Designing a minibinder against the chaperone TorD

The site addressed here, on the chaperone protein TorD from Pasteurellaceae, mixes two kinds of chemistry. A helix and its neighbouring loops display leucines, alanines and aromatic rings among many acidic side chains. A binder has to cover the nonpolar patches while accommodating carboxylates that are costly to take out of water.

Target sequence: MIKALPEENAFLIQWLSNVLGHELSEEQFNQYQEGVFEPLFQALEEEGFGKYVIGMKDALANLKADKFGYLELAADFTETFLLDGESSALPYASAYLDEEATETNLKFMDGMLDRFQLQINKESKEPSDHLCVYLEILNKLIPVVSESEQQLFVEHYLLTWLVPFYEKVQKIPTKTQFYQNTVGLLIAILTA

Starting binder, 63 residues in three helices: MTAKEFLKRIFLRLISKLSDKISEKQRISLLEFVDNILDNFNEEDAEEVYQEFIREIRKVRRQ

Predicted starting complex, target first:
């Protein structure tokens, strides 16, 4: 259950989409190390998300003395999300849903992409069920639908596959637990 | 440790973590790609070299 004001929810979802959508650049990593995000982390701790935020901060602290810490964190991203369906937790709904649920979910997502005039990579035949596409759809919904309609989307089309996705992410051996805590934070925000 | 040595270590670790689902031919191709991409390596390009390797991993995964 999303508890914040619509603009605050949209900001949090966009931030998580950016963190989970690609590796942090060196510049972005340095911004975290310099404390640029500390006000956000403090606000999230005050809102009851301290378990996950502290885990993310511990991971960043563990990399602070590492000359190439940003590349270590990029490797954690790759190991967690990008290797293959056996070795990584691929961030696609179809990896965690049965055939019937996948078909229903993909049909829904195609409709939402059309509704909001969003495009996916035409050169790829991959379905429109990447995590970040769901988060973008959620952000498009936040200003225009009720909280109960937002919650129906989250529960029916997102959490149904996001929970098993998170369970798999937790099993991926990586140098830090940064991304495991980030996914946990996303689910905690979505269920709050 | 140099950025080149660091990247090679990371790339070899990532290749070793790919499941047995990739073929031996695909694995050898990735190892050759690592040697080639690091051959003219400039430390200022470390981030771009990392991303080029990730693009190659994703290409192999789709095959």
């Amino acid at each position: 259950m999303i508890k914040a004001l619509p603009e605050e929810n949209a900001f949090l979802i966009q931030w998580l989409s950016n963190v989970l959508g690609h590796e942090l650049s060196e510049e972005q990593f340095n911004q975290y190390q310099e404390g640029v995000f500390e006000p956000l982390f403090q606000a999230l701790e005050e809102e009851g998300f301290g378990k996950y935020v502290i885990g993310m901060k511990d991971a960043l602290a563990n990399l602070k003395a590492d000359k190439f810490g940003y590349l270590e964190l990029a490797a954690d991203f790759t190991e967690t999300f990008l290797l293959d369906g056996e070795s990584s937790a691929l961030p696609y709904a179809s990896a965690y849903l049965d055939e019937e649920a996948t078909e229903t979910n993909l049909k829904f997502m195609d409709g939402m992409l059309d509704r909001f005039q969003l495009q996916i990579n035409k050169e790829s035949k991959e379905p429109s069920d990447h995590l970040c596409v769901y988060l973008e759809i959620l952000n498009k919904l936040i200003p225009v639908v009720s909280e109960s309609e937002q919650q129906l989307f989250v529960e029916h089309y997102l959490l149904t596959w996001l929970v098993p996705f998170y369970e798999k992410v937790q099993k991926i051996p990586t140098k830090t637990q940064f991304y495991q805590n980030t996914v946990g934070l996303l689910i905690a925000i979505l269920t709050a | 440790m140099t950025a080149k040595e660091f990247l090679k270590r990371i790339f070899l670790r990532l290749i070793s973590k790919l499941s047995d689902k990739i073929s031996e031919k695909q694995r050898i191709s990735l190892l050759e790609f690592v040697d080639n991409i690091l051959d003219n390596f400039n430390e200022e390009d470390a981030e771009e070299v990392y991303q080029e390797f990730i693009r190659e991993i994703r290409k192999v995964r789709r095959q």

Every structure here is computed, and each effect reflects a computed assessment of the interface, not a measurement. Each trial makes one or two replacements in the incumbent, the best binder so far, and is judged against it.

Trial 1. Is binding to TorD preserved, improved, or reduced following T2M and R61K?

Prediction: Reduced. Binder position 2, in the opening loop, only grazes target F68 before and after. In helix 3, R61 lies loosely against the region around target L83, whereas K61 rests on target L83 and D84, hydrogen bonds to the L83 backbone and forms a salt bridge with D84. Binder K21 also reaches target D84, while binder Y50 loses target E23. These mostly added contacts do not explain the decline, and neither replacement can be blamed alone.

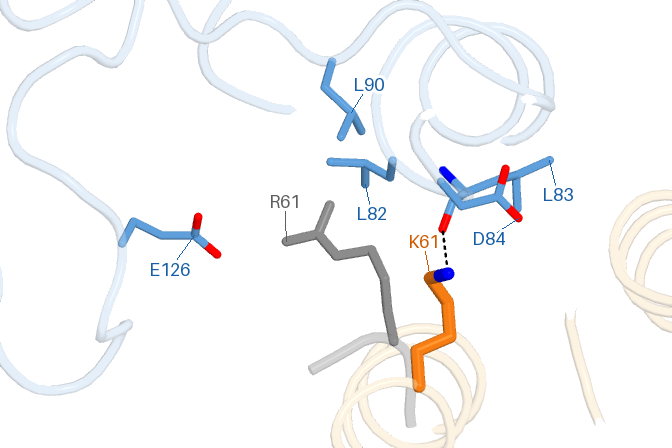
R61K near target L82, L83 and D84, with the old side chain in gray, the new one in orange and target residues in blue. Only one of the repeated predictions is pictured each time, with dashes for its possible hydrogen bonds; some don't hold up in repeat predictions, and the text doesn't count them.

Trial 2. Does the pair E47M and Y50H help or hurt?

Prediction: Hurts. Both positions lie in binder helix 3. E47 hydrogen bonds to the backbone of target E26, a bond that methionine gives up while lying against target Y70 and A74. Y50 contacts target E23, L71 and A74 and hydrogen bonds to T78 and the backbone of A74 and A75; the smaller histidine keeps only the packing against A74. The lost hydrogen bonds are a plausible cause, though the two effects cannot be separated.

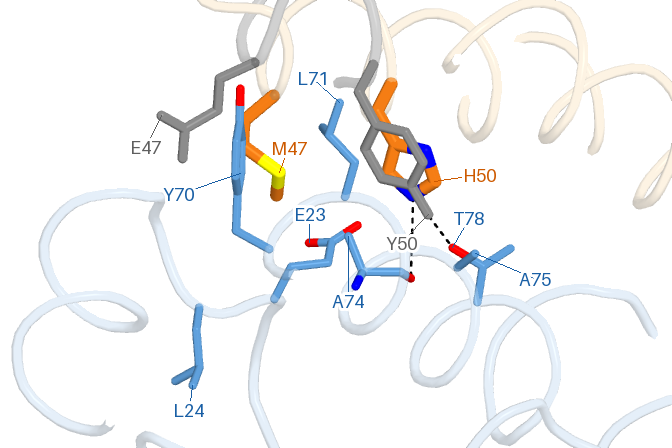
Y50H and E47M with target Y70, L71, A74, A75 and T78.

Trial 3. Suppose R13F were present. Would this design become a poorer binder of TorD?

Prediction: Yes, a much poorer one. From binder helix 1, R13 forms salt bridges with target E72 and E79. With phenylalanine the binder cannot be placed reliably, so there are no new contacts to interpret. An uncharged ring presumably cannot stand in for a cation between two carboxylates.

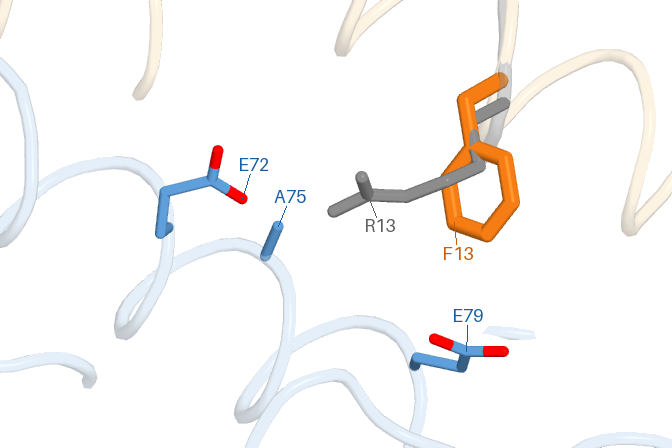
R13F with target E72, A75 and E79.

Trial 4. Is binding preserved, improved, or reduced following E47L?

Prediction: Greatly reduced. Binder E47 sits against target S25 and Y70, close to the like charge of E26, so removing its charge might look attractive. Yet leucine yields no dependable model of the complex. The likely inference is that the hydrogen bond to the target E26 backbone, which a leucine side chain cannot make, outweighs the repulsion.

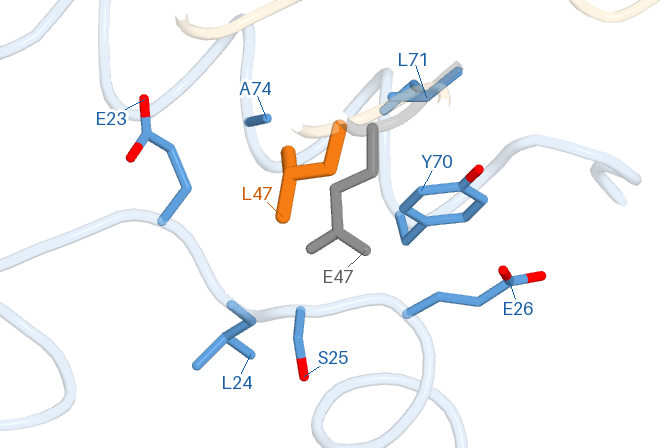
E47L with target S25, E26 and Y70.

Trial 5. Does R61L help or hurt?

Prediction: Helps. Where arginine only brushes the target, leucine settles against target L83 and D84, and binder K21 gains contact with D84 too. A compact nonpolar side chain seems to suit the end of helix 3. Lysine reaches the same residues in trial 1 without benefit, but it keeps a charge and comes with T2M. R61L is carried forward.

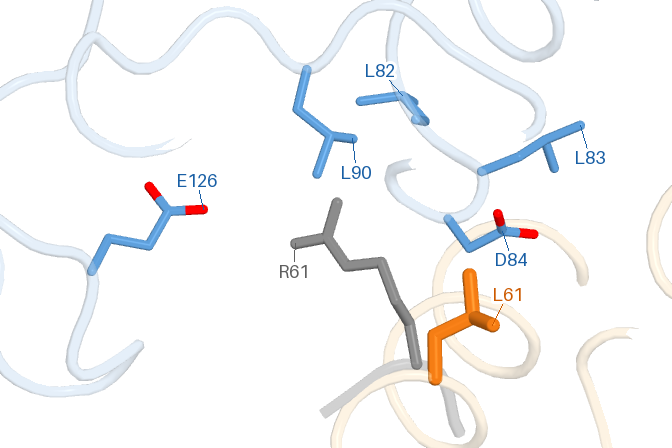
R61L with target L82, L83 and D84.

Trial 6. Suppose F6H and Y50I were present. Would the design bind more poorly than the incumbent?

Prediction: Yes, far more poorly. In binder helix 1, H6 retains the phenylalanine's contacts with target F68 and L71 and hydrogen bonds to E72. Binder I50 keeps only target L71, losing A74, A75 and all the tyrosine's hydrogen bonds. Among other shifts, binder R13 loses its salt bridge to target E79. Together with trial 2, this suggests that the tyrosine's reach and hydroxyl matter, although neither trial isolates it.

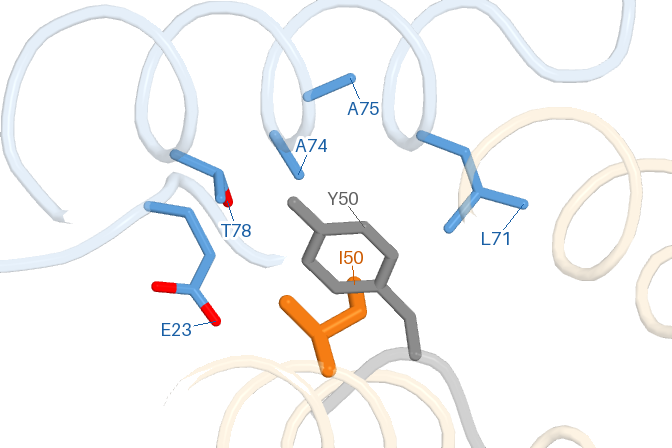
Y50I with target L71, A74, A75 and T78.

Trial 7. Is binding preserved, improved, or reduced following I28Q?

Prediction: Improved. Position 28 lies in binder helix 2, and neither side chain makes lasting contact with TorD. The visible change is at binder S19, which recovers hydrogen bonds to target D84 and contact with E86 seen in the starting design. Glutamine may influence how the loop before helix 2 sits, but the contacts do not show how. I28Q joins R61L in the incumbent.

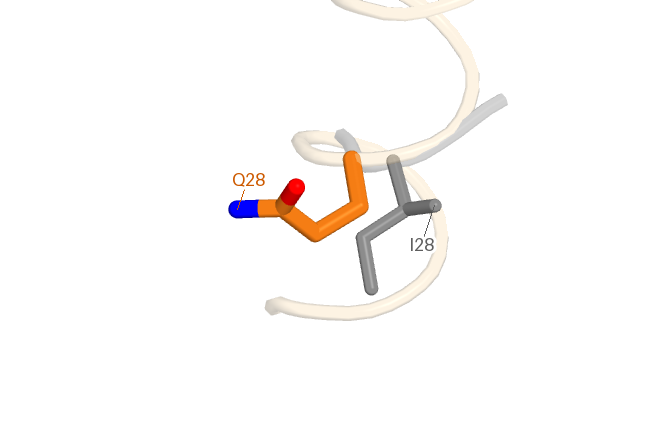
I28Q, with no target residue near enough to be drawn.

Trial 8. Does K17I help or hurt?

Prediction: Hurts. At the end of binder helix 1, K17 forms a salt bridge with target E79 and hydrogen bonds to the backbone of target P173, with a further backbone hydrogen bond to target S87. Isoleucine merely rests against E79, and binder S19 loses its hold on target D84 and E86. The lysine's long, charged side chain probably helps position the following loop.

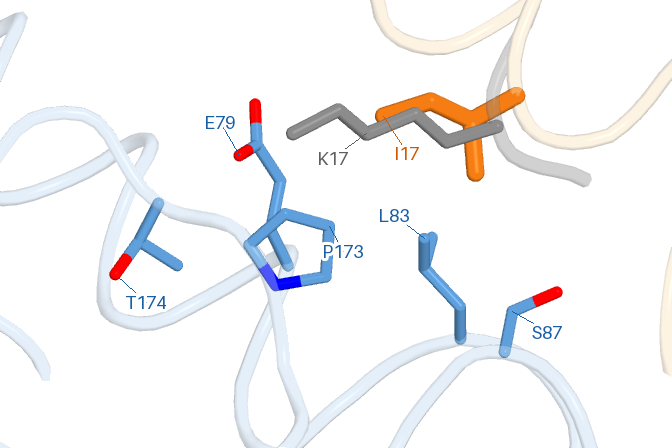
K17I with target E79, S87 and P173.

Trial 9. Suppose F41V and I57L were present. Would this make a poorer binder?

Prediction: No, a better one. Binder position 41, in the loop before helix 3, has no persistent target contact in either form. In helix 3, I57 lies against target L83, while L57 only skims T78 and L83. Binder E43 gains contact with target K67, perhaps through a shift of its loop, but the replaced residues' own contacts do not explain the gain. Both replacements are carried forward, with the credit unassigned.

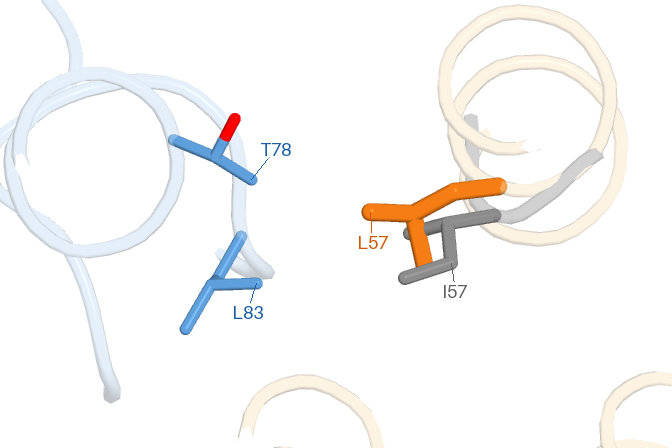
I57L with target T78 and L83.

Trial 10. Is binding preserved, improved, or reduced following L7F?

Prediction: Reduced. L7, in binder helix 1, hardly reaches target L71, and phenylalanine makes fuller contact with it. That does not account for the loss, though the larger ring might fit poorly among the binder's own helices.

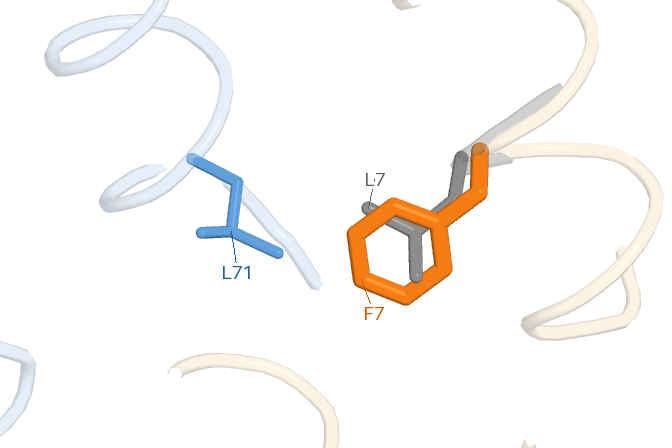
L7F with target L71.

Trial 11. Does A46L help or hurt?

Prediction: Hurts. In binder helix 3, A46 lightly touches target Y70 and L71. Leucine presses against target F68 and L71, but binder E43 loses target K67 and binder S19 loses target E86. The extra bulk may gain local contact by displacing other parts of the interface.

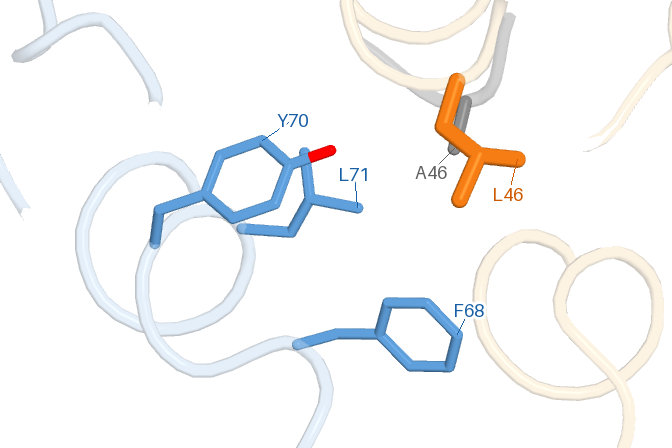
A46L with target F68, Y70 and L71.

Trial 12. Suppose I10Y and K21E were present. Would the design become a poorer binder?

Prediction: Yes, a much poorer one. In binder helix 1, Y10 keeps the isoleucine's contact with target A75 and adds a hydrogen bond to E79. In the following loop, K21E trades a salt bridge with target E86 for a carboxylate beside target D84. Binder R13 also loses its bridge to target E72, and binder K17 and S19 lose backbone hydrogen bonds. Charge repulsion is a reasonable suspect, but the bulky tyrosine may contribute.

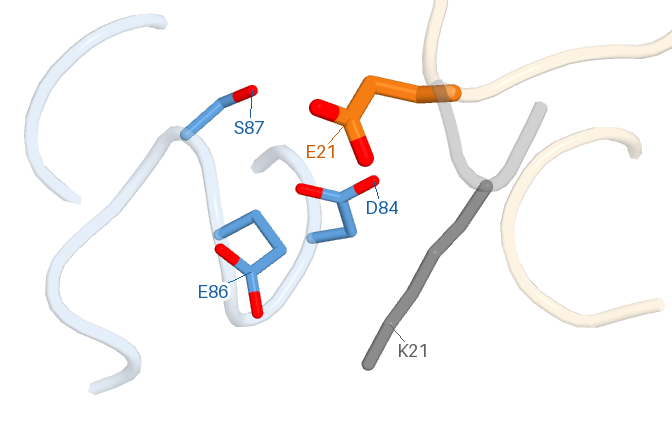
K21E with target D84, E86 and S87.

Trial 13. Is binding preserved, improved, or reduced following L18Q?

Prediction: Reduced. At this binder loop position, glutamine keeps the leucine's contact with target L83 and adds hydrogen bonds to D84 and S87. Meanwhile binder K17 loses its backbone bond to target S87, and binder S19 its bonds to target D84. The new amide appears to compete for partners that its neighbours already serve.

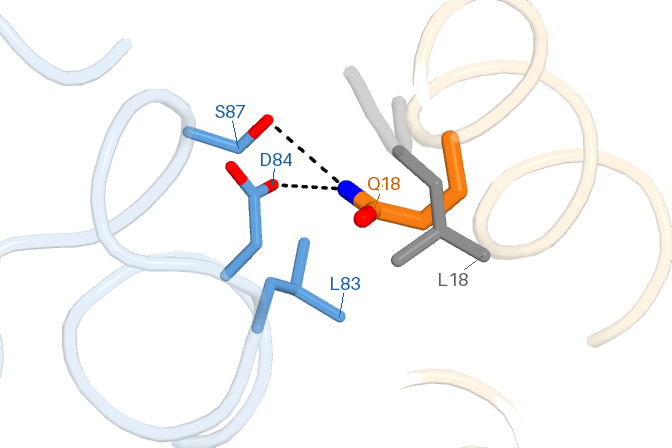
L18Q with target L83, D84 and S87.

Trial 14. Does combining F6G with E43L help or hurt?

Prediction: Hurts badly. Glycine removes the binder ring that covers target F68, L71 and E72, and it generally destabilizes helices. In the binder loop, E43 touches target F68 and forms a salt bridge with K67, while L43 holds on to neither. Binder M1 moves in on these two residues, but binder I10, K17 and S19 lose contacts. Either replacement could account for much of the damage.

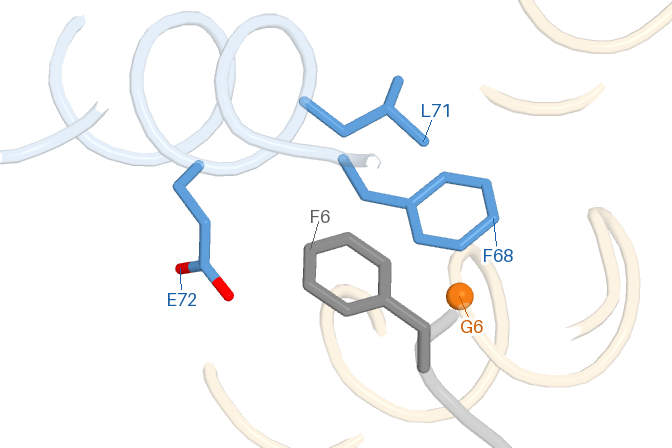
F6G with target F68, L71 and E72.

Trial 15. Suppose I54V were present. Would the design bind TorD more poorly?

Prediction: No, about as well as before. In binder helix 3, I54 leans on target T78, while the shorter valine makes only glancing contact with E23, T78 and L82. The extra carbon apparently contributes little. The incumbent keeps I54.

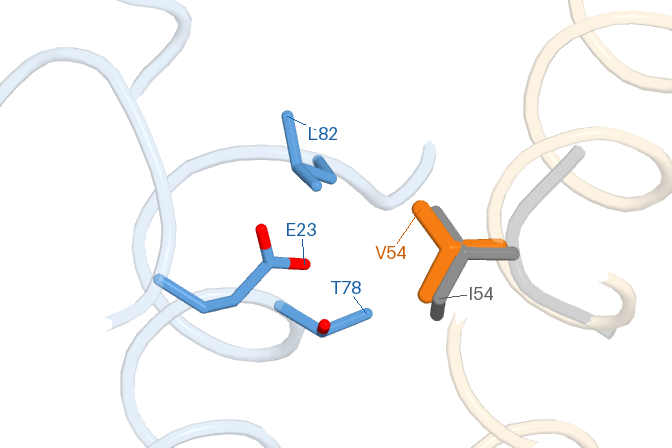
I54V with target E23, T78 and L82.

Trial 16. Is binding preserved, improved, or reduced following T2I and E47R?

Prediction: Greatly reduced. Binder position 2 still only grazes target F68. Binder R47 forms a salt bridge with target E23 and lies along S25, Y70 and L71, but the bond to the E26 backbone disappears, as do hydrogen bonds from binder K17 and S19 to target S87 and D84. T2I may share the blame, yet every tested design lacking E47 fares worse, suggesting that its backbone bond matters more than simple charge matching.

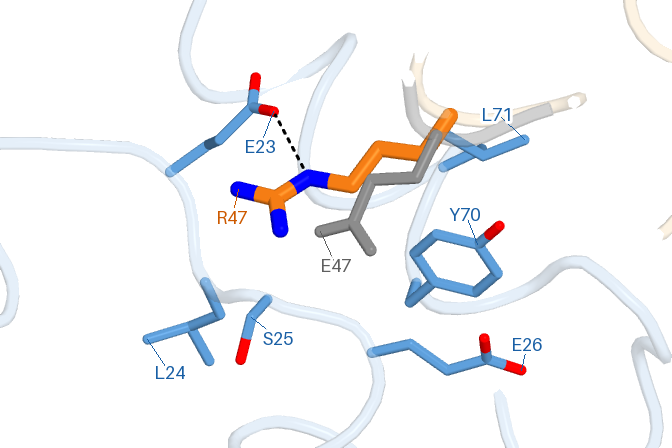
E47R with target E23, S25, E26, Y70 and L71.

The best design carries I28Q, F41V, I57L and R61L. Its interface is modelled with confidence, and it is predicted to bind far better than the starting design.

Best binder sequence: MTAKEFLKRIFLRLISKLSDKISEKQRQSLLEFVDNILDNVNEEDAEEVYQEFIRELRKVLRQ

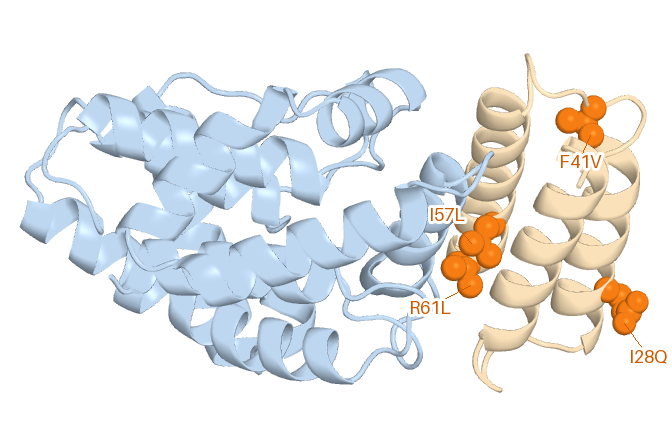
The whole final complex, with TorD in pale blue, the binder in pale orange and the side chains that differ from the start as orange spheres.

The predictions favor a binder that meets TorD's acids with well-placed cations: R13 between target E72 and E79, K17 at target E79 and, less certainly, K21 at target E86. Binder R9 also pairs with target E72 but is untested. The notable exception is binder position 47, where glutamate bonded to the target E26 backbone is preferred despite the nearby negative charge.

For the nonpolar patches, they favor binder leucines at 18 and 61 against target L83. Paired replacements also point to binder F6 over target F68 and L71, and to binder Y50 bonding with target T78 and the adjacent backbone. Binder position 54 accepts isoleucine or valine, and positions with little direct contact, such as 28, are worth varying. The predictions discourage added bulk at binder positions 7 and 46, nonpolar replacements at 13, 17 and 47, and new contacts that cost the hydrogen bonds from binder K17 and S19 to the target loop bearing D84 and S87.